The target is human acetyl-coenzyme A thioesterase (ACOT12): CIHWDISKQASLSDSNVEALKKLAAKRGWEVTSTVEKIKIYTLEEHDVLSVWVEKHVGSPAHLAYRLLSDFTKRPLWDPHFVSCEVIDWVSEDDQLYHITCPILNDDKPKDLVVLVSRRKPLKDGNTYTVAVKSVILPSVPPSPQYIRSEIICAGFLIHAIDSNSCIVSYFNHMSASILPYFAGNLGGWSKSIEETAASCIQFLENPPDD

The starting antibody Fv, its heavy (HC) and light (LC) chains each numbered sequentially: VH: EVQLVESGAEVKKPGSSVKVSCKASGYTFSRYQISWVRQAPGQGLEWMGSIIPMFDMANYAQKFQGRVTITADESTSTAYMELSSLRSEDTAVYYCARDTRDSSGYYAFDIWGQGTTVTVSS VL: QSALTQPASVSGSLGQSVTISCTGTSSDVGGYKYVHWYQQHPGKAPNLMIYDVSKRPGVSNRFSGSKSGNTASLTISGLQAEDEADYYCQSHTSSDTYVFGGGTKLTVL

The predicted pose of the binder on its target:
């Protein structure tokens, strides 16, 4: 897990984005589910399971990017997140968040401290990036109320199809500590992912008014 | 009909650059990866790099890192390969080829361009 | 740079069968099912003949592929004059790059 260091902000931000892109570019992804607008892939490497959830969304890519890069809105559609609060507005493209999660058969709920790094498409490109990874932040140490957990590499690649639609690809590199839980509930886990993806599509196509 | 059509032959001097285009038709351009493969006279096939347009992401063989740039323009369904600091051993036919990234299609180069001959001579 | 080893040439008579080998390592041919074969006639682009070790993309069933350990094989049965060409194997590496074999020239006698 990487220590947050403001003097290395640019390199840490780039590393966060690059890790997501490397995960997305891997070979060996296997299709494990295909439903109407949602395709789920898995990639098993040693004892690490990675997931790619591809969603066809009837919303402009730039709007999906704005909504998905704002993690304070994540709990509105994703039941795995209870709260997401900004710790620091590091830059236009990088924010630090504290995230809390629901209790899952543990004595305490889990929390996370993450760097969210976002990128608009380069000239002539059509893909937005929202990359997420855990960092160690001395000002927000682990507390007794939570089990401090870690996101190794996760995020969204959002590709414009036309002015009114996009493909939203979610990636998550799951740690070995989560794998036994998912292996025991794989069928139920796949259905939960489909339901979460459907909720995401609904949110992006019908965003709350502000 | 699925096609990849490459730009015409080029004659270049050492130290210059060449940019080869590859125009795709007959399929959804962004959903497939485009790779560049070259073949020197009398030699085998050599992978140079690839681009995944849907993710705005290029990947290069280590041998070419720093000299090759691969880009894509989705509005024209065209991929580009630019090779800089040309030398005589860069004389070759340069192919673009389409492949898939997942098990729902091929992981193989299923459609190839006709090839672009690049000659580097003093 | 090629990491996969193919014989430089093979030959066979009309109507016979030939087999072309492609040997890699456990980190490419041995570890993945993503072994592909291409045919290339002189002056032409390569053409995909076999993908994922043994599958055909609508080509003649005279072409078949297999793999054992770190070695993949292309077998061409009922040799015809038009089978005279160069043949290349291709695999993916564990670092998500592509590698080709050095190529095999098939001569039909």
């Amino acid at each position: 897990c990487i220590h947050w260091d403001i003097s290395k902000q640019a390199s840490l931000s780039d590393s966060n984005v690059e890790a997501l892109k490397k995960l997305a570019a891997k070979r060996g992804w296997e299709v494990t589910s295909t439903v109407e607008k949602i395709k789920i892939y898995t990639l098993e490497e040693h004892d690490v399971l990675s997931v790619w959830v591809e969603k066809h969304v009837g919303s402009p890519a730039h709007l999906a990017y704005r909504l998905l890069s704002d993690f304070t809105k994540r709990p509105l559609w994703d039941p795995h997140f209870v709260s997401c609060e900004v710790i620091d507005w590091v830059s236009e493209d990088d924010q630090l968040y504290h995230i809390t999660c629901p209790i899952l058969n543990d004595d305490k709920p889990k929390d996370l401290v993450v760097l969210v790094s976002r990128r608009k498409p380069l000239k002539d490109g059509n893909t937005y990036t929202v990359a997420v990874k855990s960092v160690i932040l001395p000002s927000v140490p682990p507390s007794p109320q939570y089990i401090r957990s870690e996101i190794i590499c996760a995020g969204f690649l959002i590709h414009a199809i036309d002015s009114n639609s996009c493909i939203v690809s979610y990636f998550n590199h799951m740690s070995a500590s989560i794998l036994p839980y998912f292996a025991g509930n794989l069928g139920g886990w796949s259905k939960s992912i489909e339901e979460t993806a459907a909720s995401c599509i609904q949110f992006l196509e019908n965003p709350p008014d502000d | 009909e699925v096609q990849l059509v490459e730009s015409g032959a080029e004659v270049k001097k050492p130290g210059s650059s060449v940019k080869v285009s590859c125009k795709a038709s007959g399929y959804t351009f962004s959903r497939y990866q485009i790779s560049w493969v070259r073949q020197a006279p009398g030699q085998g096939l050599e992978w140079m790099g690839s681009i995944i347009p849907m993710f705005d992401m290029a990947n290069y063989a280590q041998k070419f890192q720093g000299r090759v740039t691969i880009t894509a323009d989705e509005s024209t369904s065209t991929a580009y390969m630019e090779l800089s600091s040309l030398r005589s051993e860069d004389t070759a036919v340069y192919y673009c080829a389409r492949d898939t990234r997942d098990s729902s299609g091929y992981y193989a180069f299923d459609i190839w361009g006709q090839g672009t001959t690049v000659t580097v001579s003093s | 740079q090629s990491a996969l080893t193919q014989p430089a040439s093979v030959s066979g008579s009309l109507g016979q069968s030939v087999t072309i080998s492609c040997t890699g390592t456990s980190s490419d041919v041995g570890g993945y099912k993503y072994v592909h074969w291409y045919q290339q006639h002189p002056g032409k682009a390569p053409n995909l003949m076999i993908y994922d070790v043994s599958k055909r993309p609508g080509v003649s069933n005279r072409f078949s592929g297999s793999k054992s350990g770190n070695t993949a094989s292309l077998t061409i049965s009922g040799l015809q004059a038009e089978d005279e060409a160069d043949y290349y194997c291709q695999s993916h590496t564990s670092s998500d790059t592509y590698v080709f074999g050095g190529g095999t020239k098939l001569t039909v006698l």

All structures and binding outcomes here are computed predictions, not experimental measurements.

The first trial, HC Y107->L, replaces a CDR-H3 tyrosine that hydrogen-bonds to the backbone of target W29. What it produces is far weaker predicted binding, with no reliable placement of the antibody. Leucine's side chain cannot hydrogen-bond, so this position probably needs a polar group.

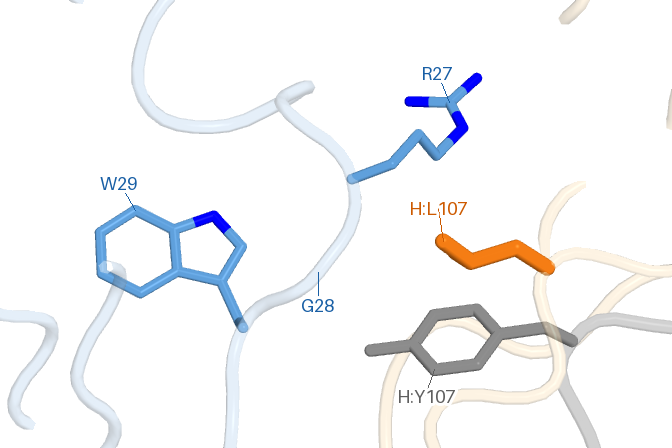
HC Y107->L, with the old side chain gray, the new one orange, and target R27, G28 and W29 blue. In every panel, a dashed line is a polar contact in that particular model; some don't hold up in repeat predictions, and the text doesn't count them.

HC D102->I changes a CDR-H3 aspartate that lies against target Y41 and hydrogen-bonds to it. The replacement is predicted to be highly detrimental, and the binding mode becomes uncertain. A nonpolar, beta-branched residue may suit neither the loop's shape nor its polar surroundings.

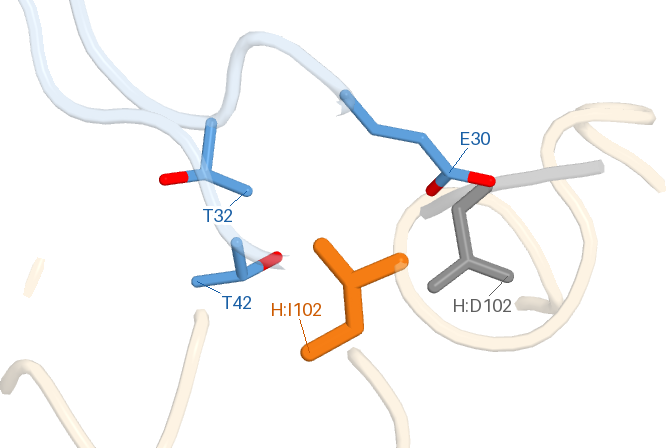
HC D102->I, the old binder overlaid on the new pose, with target E30, T32 and T42.

HC M54->I alters a CDR-H2 methionine that rests on target H159 and makes a backbone hydrogen bond to target T127. With it applied, binding is expected to fall sharply. No trustworthy complex emerges, but branching beside the main chain could disturb a fit that flexible methionine allows.

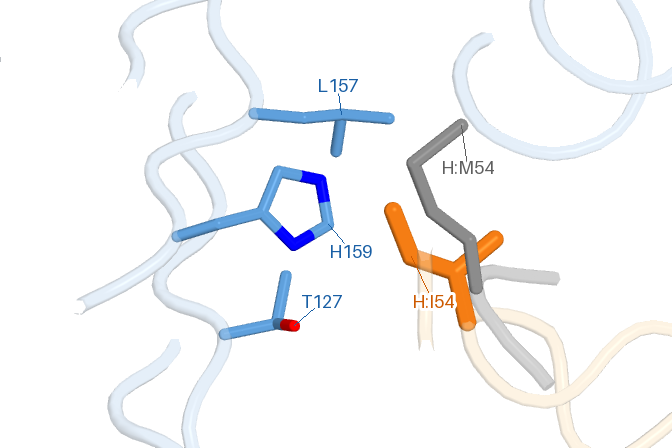
HC M54->I, the old binder overlaid on the new pose, with target T127, L157 and H159.

HC S103->T + LC Y34->T replaces two hydrogen-bond partners of target E30. The serine also bonds to the backbone of target V31, and the tyrosine touches target G28. The pair produces much weaker predicted binding and no dependable pose. Disruption around E30 is plausible, though neither replacement can be blamed alone.

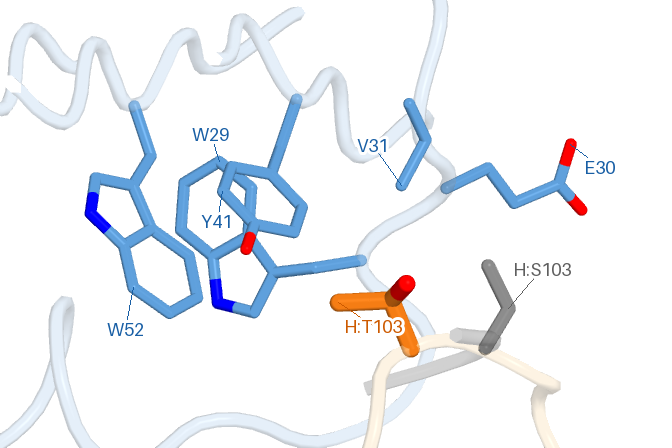
HC S103->T, with target W29, E30, V31, Y41 and W52.

HC S30->A trims a CDR-H1 serine that only grazes target H159. This is predicted to be neutral. Alanine makes the same glancing contact while a few contacts shift elsewhere, so the hydroxyl seems dispensable. The starting antibody remains the working design.

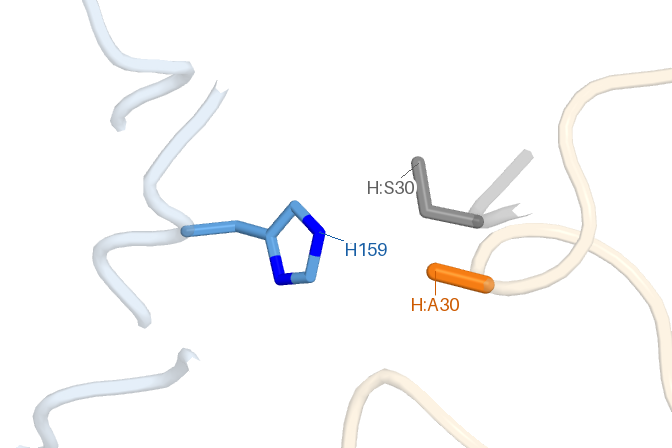
HC S30->A, with target H159.

HC Y107->D returns to the tyrosine bonded to the backbone of target W29. With it applied, modelled binding is enhanced, and it enters the working design. The aspartate bonds to the backbone of target G28 instead. HC M54 gains contacts with target H159 and I167, while LC D96 loses its hold on target K26 and R27. Set beside leucine, this suggests that hydrogen bonding to this stretch of backbone matters more than bulk.

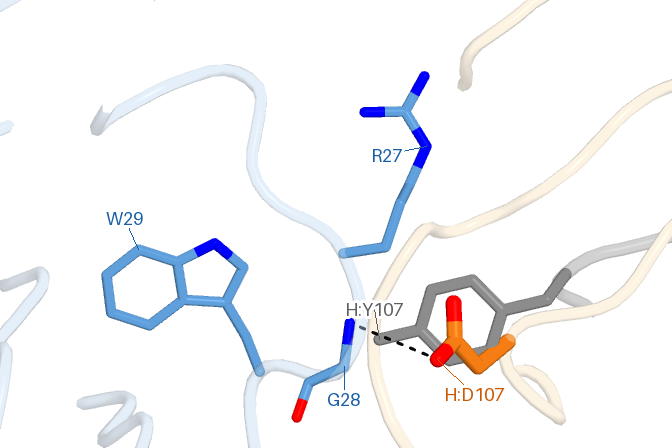
HC Y107->D, with target R27, G28 and W29.

HC M57->W + LC Y34->D changes a CDR-H2 methionine lying on target K21 and A25, and the CDR-L1 tyrosine bonded to target E30. The result is essentially unaltered predicted binding, and neither is kept. Tryptophan extends along the target helix to E18 and K22, whereas the aspartate makes no lasting contact. A gain may offset a loss, or both may matter little.

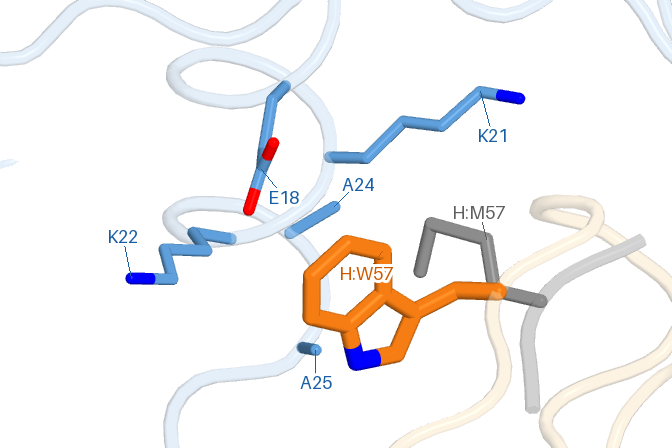
HC M57->W, with target E18, K21, K22, A24 and A25.

HC Q33->D + HC M57->I replaces a CDR-H1 glutamine hydrogen-bonded to target R27, along with that same methionine. The pair is predicted to be beneficial, and both are carried forward. The aspartate forms a salt bridge with R27, and isoleucine stays against target K21. Charge pairing is the likelier explanation, but the trial does not separate the two.

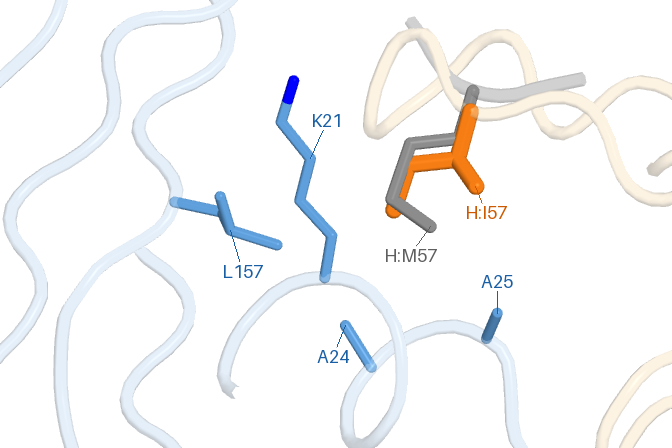
HC M57->I, with target K21, A24, A25 and L157.

HC D33->Q + HC I57->E reverts the aspartate paired with target R27 and puts an acid where isoleucine meets target K21. With these applied, predicted binding is greatly reduced, and the pose is unreliable. The drop exceeds the previous gain, which casts suspicion on the glutamate as well as the lost bridge. Methionine, tryptophan and isoleucine all offer the helix a nonpolar surface, whereas glutamate is costly to bury and might be repelled by target E18.

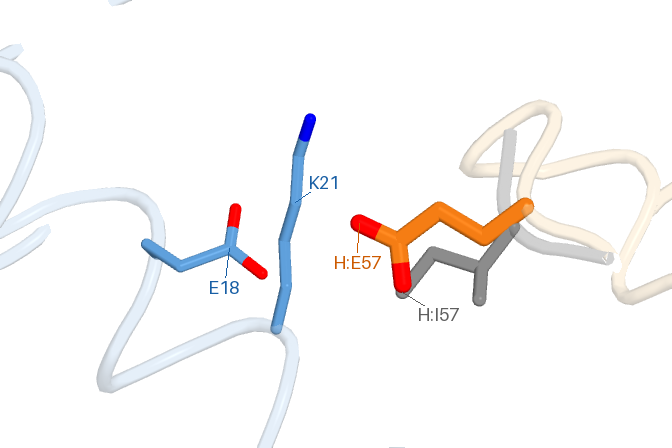
HC I57->E, the old binder overlaid on the new pose, with target E18 and K21.

LC H92->F swaps a CDR-L3 histidine that leans on target R27. It produces about the same predicted binding and is not retained. Phenylalanine touches target K26 as well as R27, but this extra contact from a similarly sized ring apparently adds little.

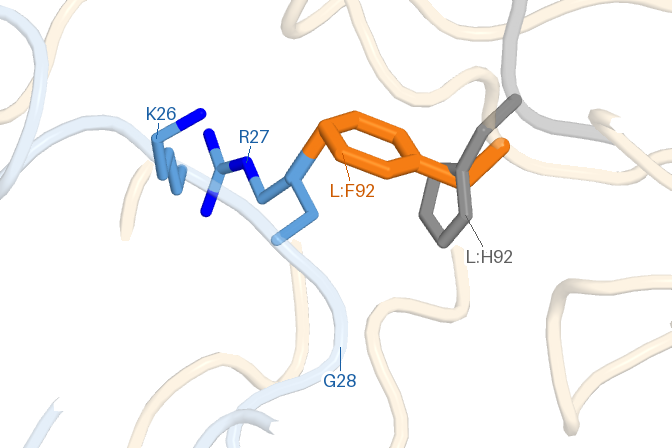
LC H92->F, with target K26, R27 and G28.

HC T100->W enlarges a CDR-H3 residue with no persistent target contact. It is predicted to be neutral, so threonine stays. Tryptophan does not engage the target either, which probably explains the tolerance, although HC R101 and D107 lose hydrogen bonds while other loops gain contacts.

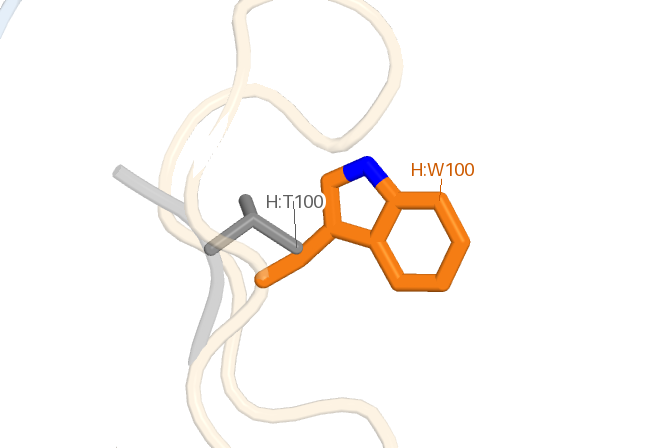
HC T100->W, with no target residue near enough to draw.

LC H92->W revisits the histidine against target R27. With it applied, binding is expected to improve, and it joins the working design. Tryptophan covers target R27 and G28, and LC D96 regains its bond to the R27 backbone. Since phenylalanine makes no clear difference, the indole's greater reach toward G28 probably counts for more than aromatic character alone.

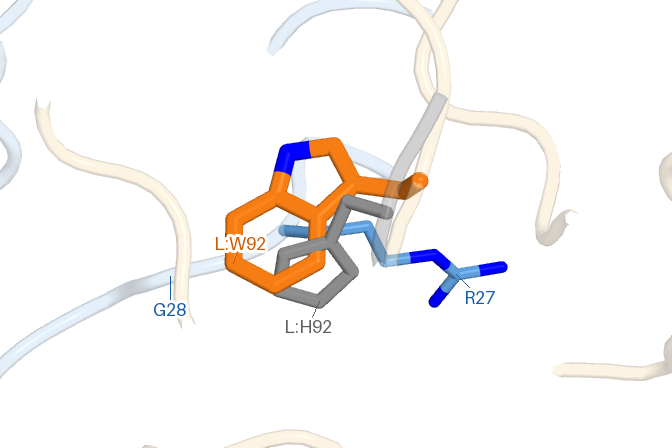
LC H92->W, with target R27 and G28.

HC R101->M removes a CDR-H3 arginine that hydrogen-bonds to the backbone of target A24 but sits near the like charge of target R27. What it produces is far weaker predicted binding, without a credible pose. Arginine's polar interactions seem to outweigh any repulsion. The A24 bond alone may not explain this, since it also disappears with HC T100->W at no evident cost.

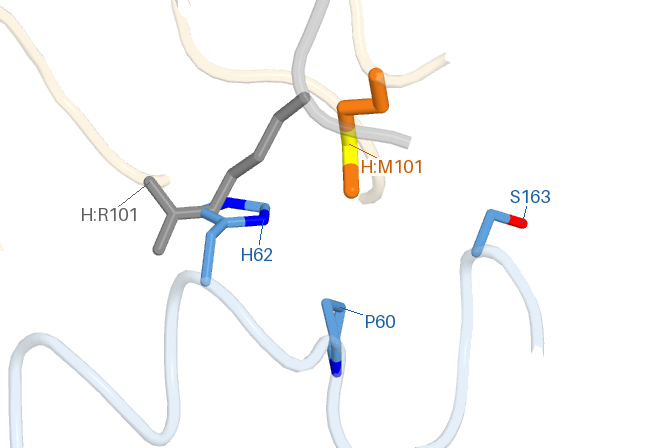
HC R101->M, the old binder overlaid on the new pose, with target P60, H62 and S163.

HC D102->Y replaces an aspartate that by now only brushes target V31, K39 and Y41. It is predicted to be neutral and is not adopted. Tyrosine rests against target W52 and makes a backbone hydrogen bond to target K39. Charge appears unnecessary here, so isoleucine's problem may be its branching or lack of polarity, though that trial uses a different background.

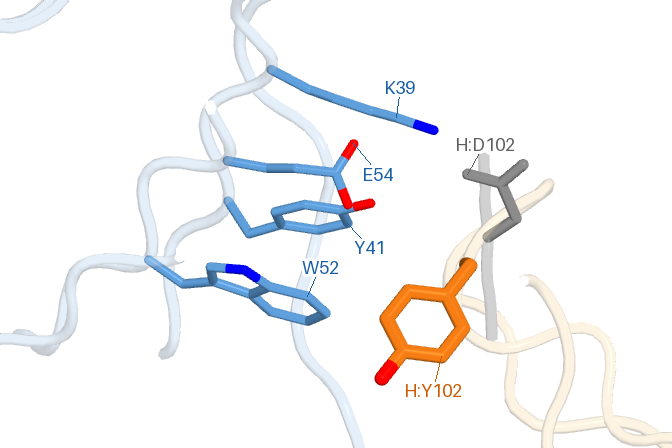
HC D102->Y, with target K39, Y41, W52 and E54.

The best design of the series carries HC Q33->D + HC M57->I + HC Y107->D + LC H92->W and is predicted to bind far better than the start, with a confidently modelled interface: VH: EVQLVESGAEVKKPGSSVKVSCKASGYTFSRYDISWVRQAPGQGLEWMGSIIPMFDIANYAQKFQGRVTITADESTSTAYMELSSLRSEDTAVYYCARDTRDSSGYDAFDIWGQGTTVTVSS VL: QSALTQPASVSGSLGQSVTISCTGTSSDVGGYKYVHWYQQHPGKAPNLMIYDVSKRPGVSNRFSGSKSGNTASLTISGLQAEDEADYYCQSWTSSDTYVFGGGTKLTVL

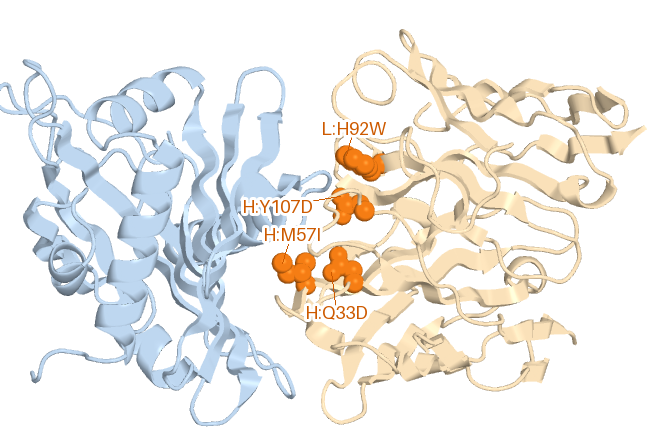
The final complex, with the target pale blue, the binder pale orange and side chains that differ from the start as orange spheres.

The predictions favor a binder that surrounds the target's K26 to G28 loop with acids and aromatic rings. HC D33 and D99 pair with target R27, LC D96 pairs with target K26, and HC D107 bonds to the target's G28 backbone. LC W92 and Y98 lie against that same arginine, with a large ring preferred at LC 92.

Alongside, they favor a largely hydrophobic CDR-H2: I52 and I57 on the target helix at K21 and A25, F55 among target A24, W52, L157 and F171, and an unbranched M54 on target H159 and I167. HC 101 is best left as arginine.

They disfavor leucine at HC 107, methionine at HC 101, isoleucine at HC 54 or 102, threonines at HC 103 and LC 34 together, and probably an acid at HC 57. HC 30 and 100 tolerate the replacements tried but offer no predicted gain.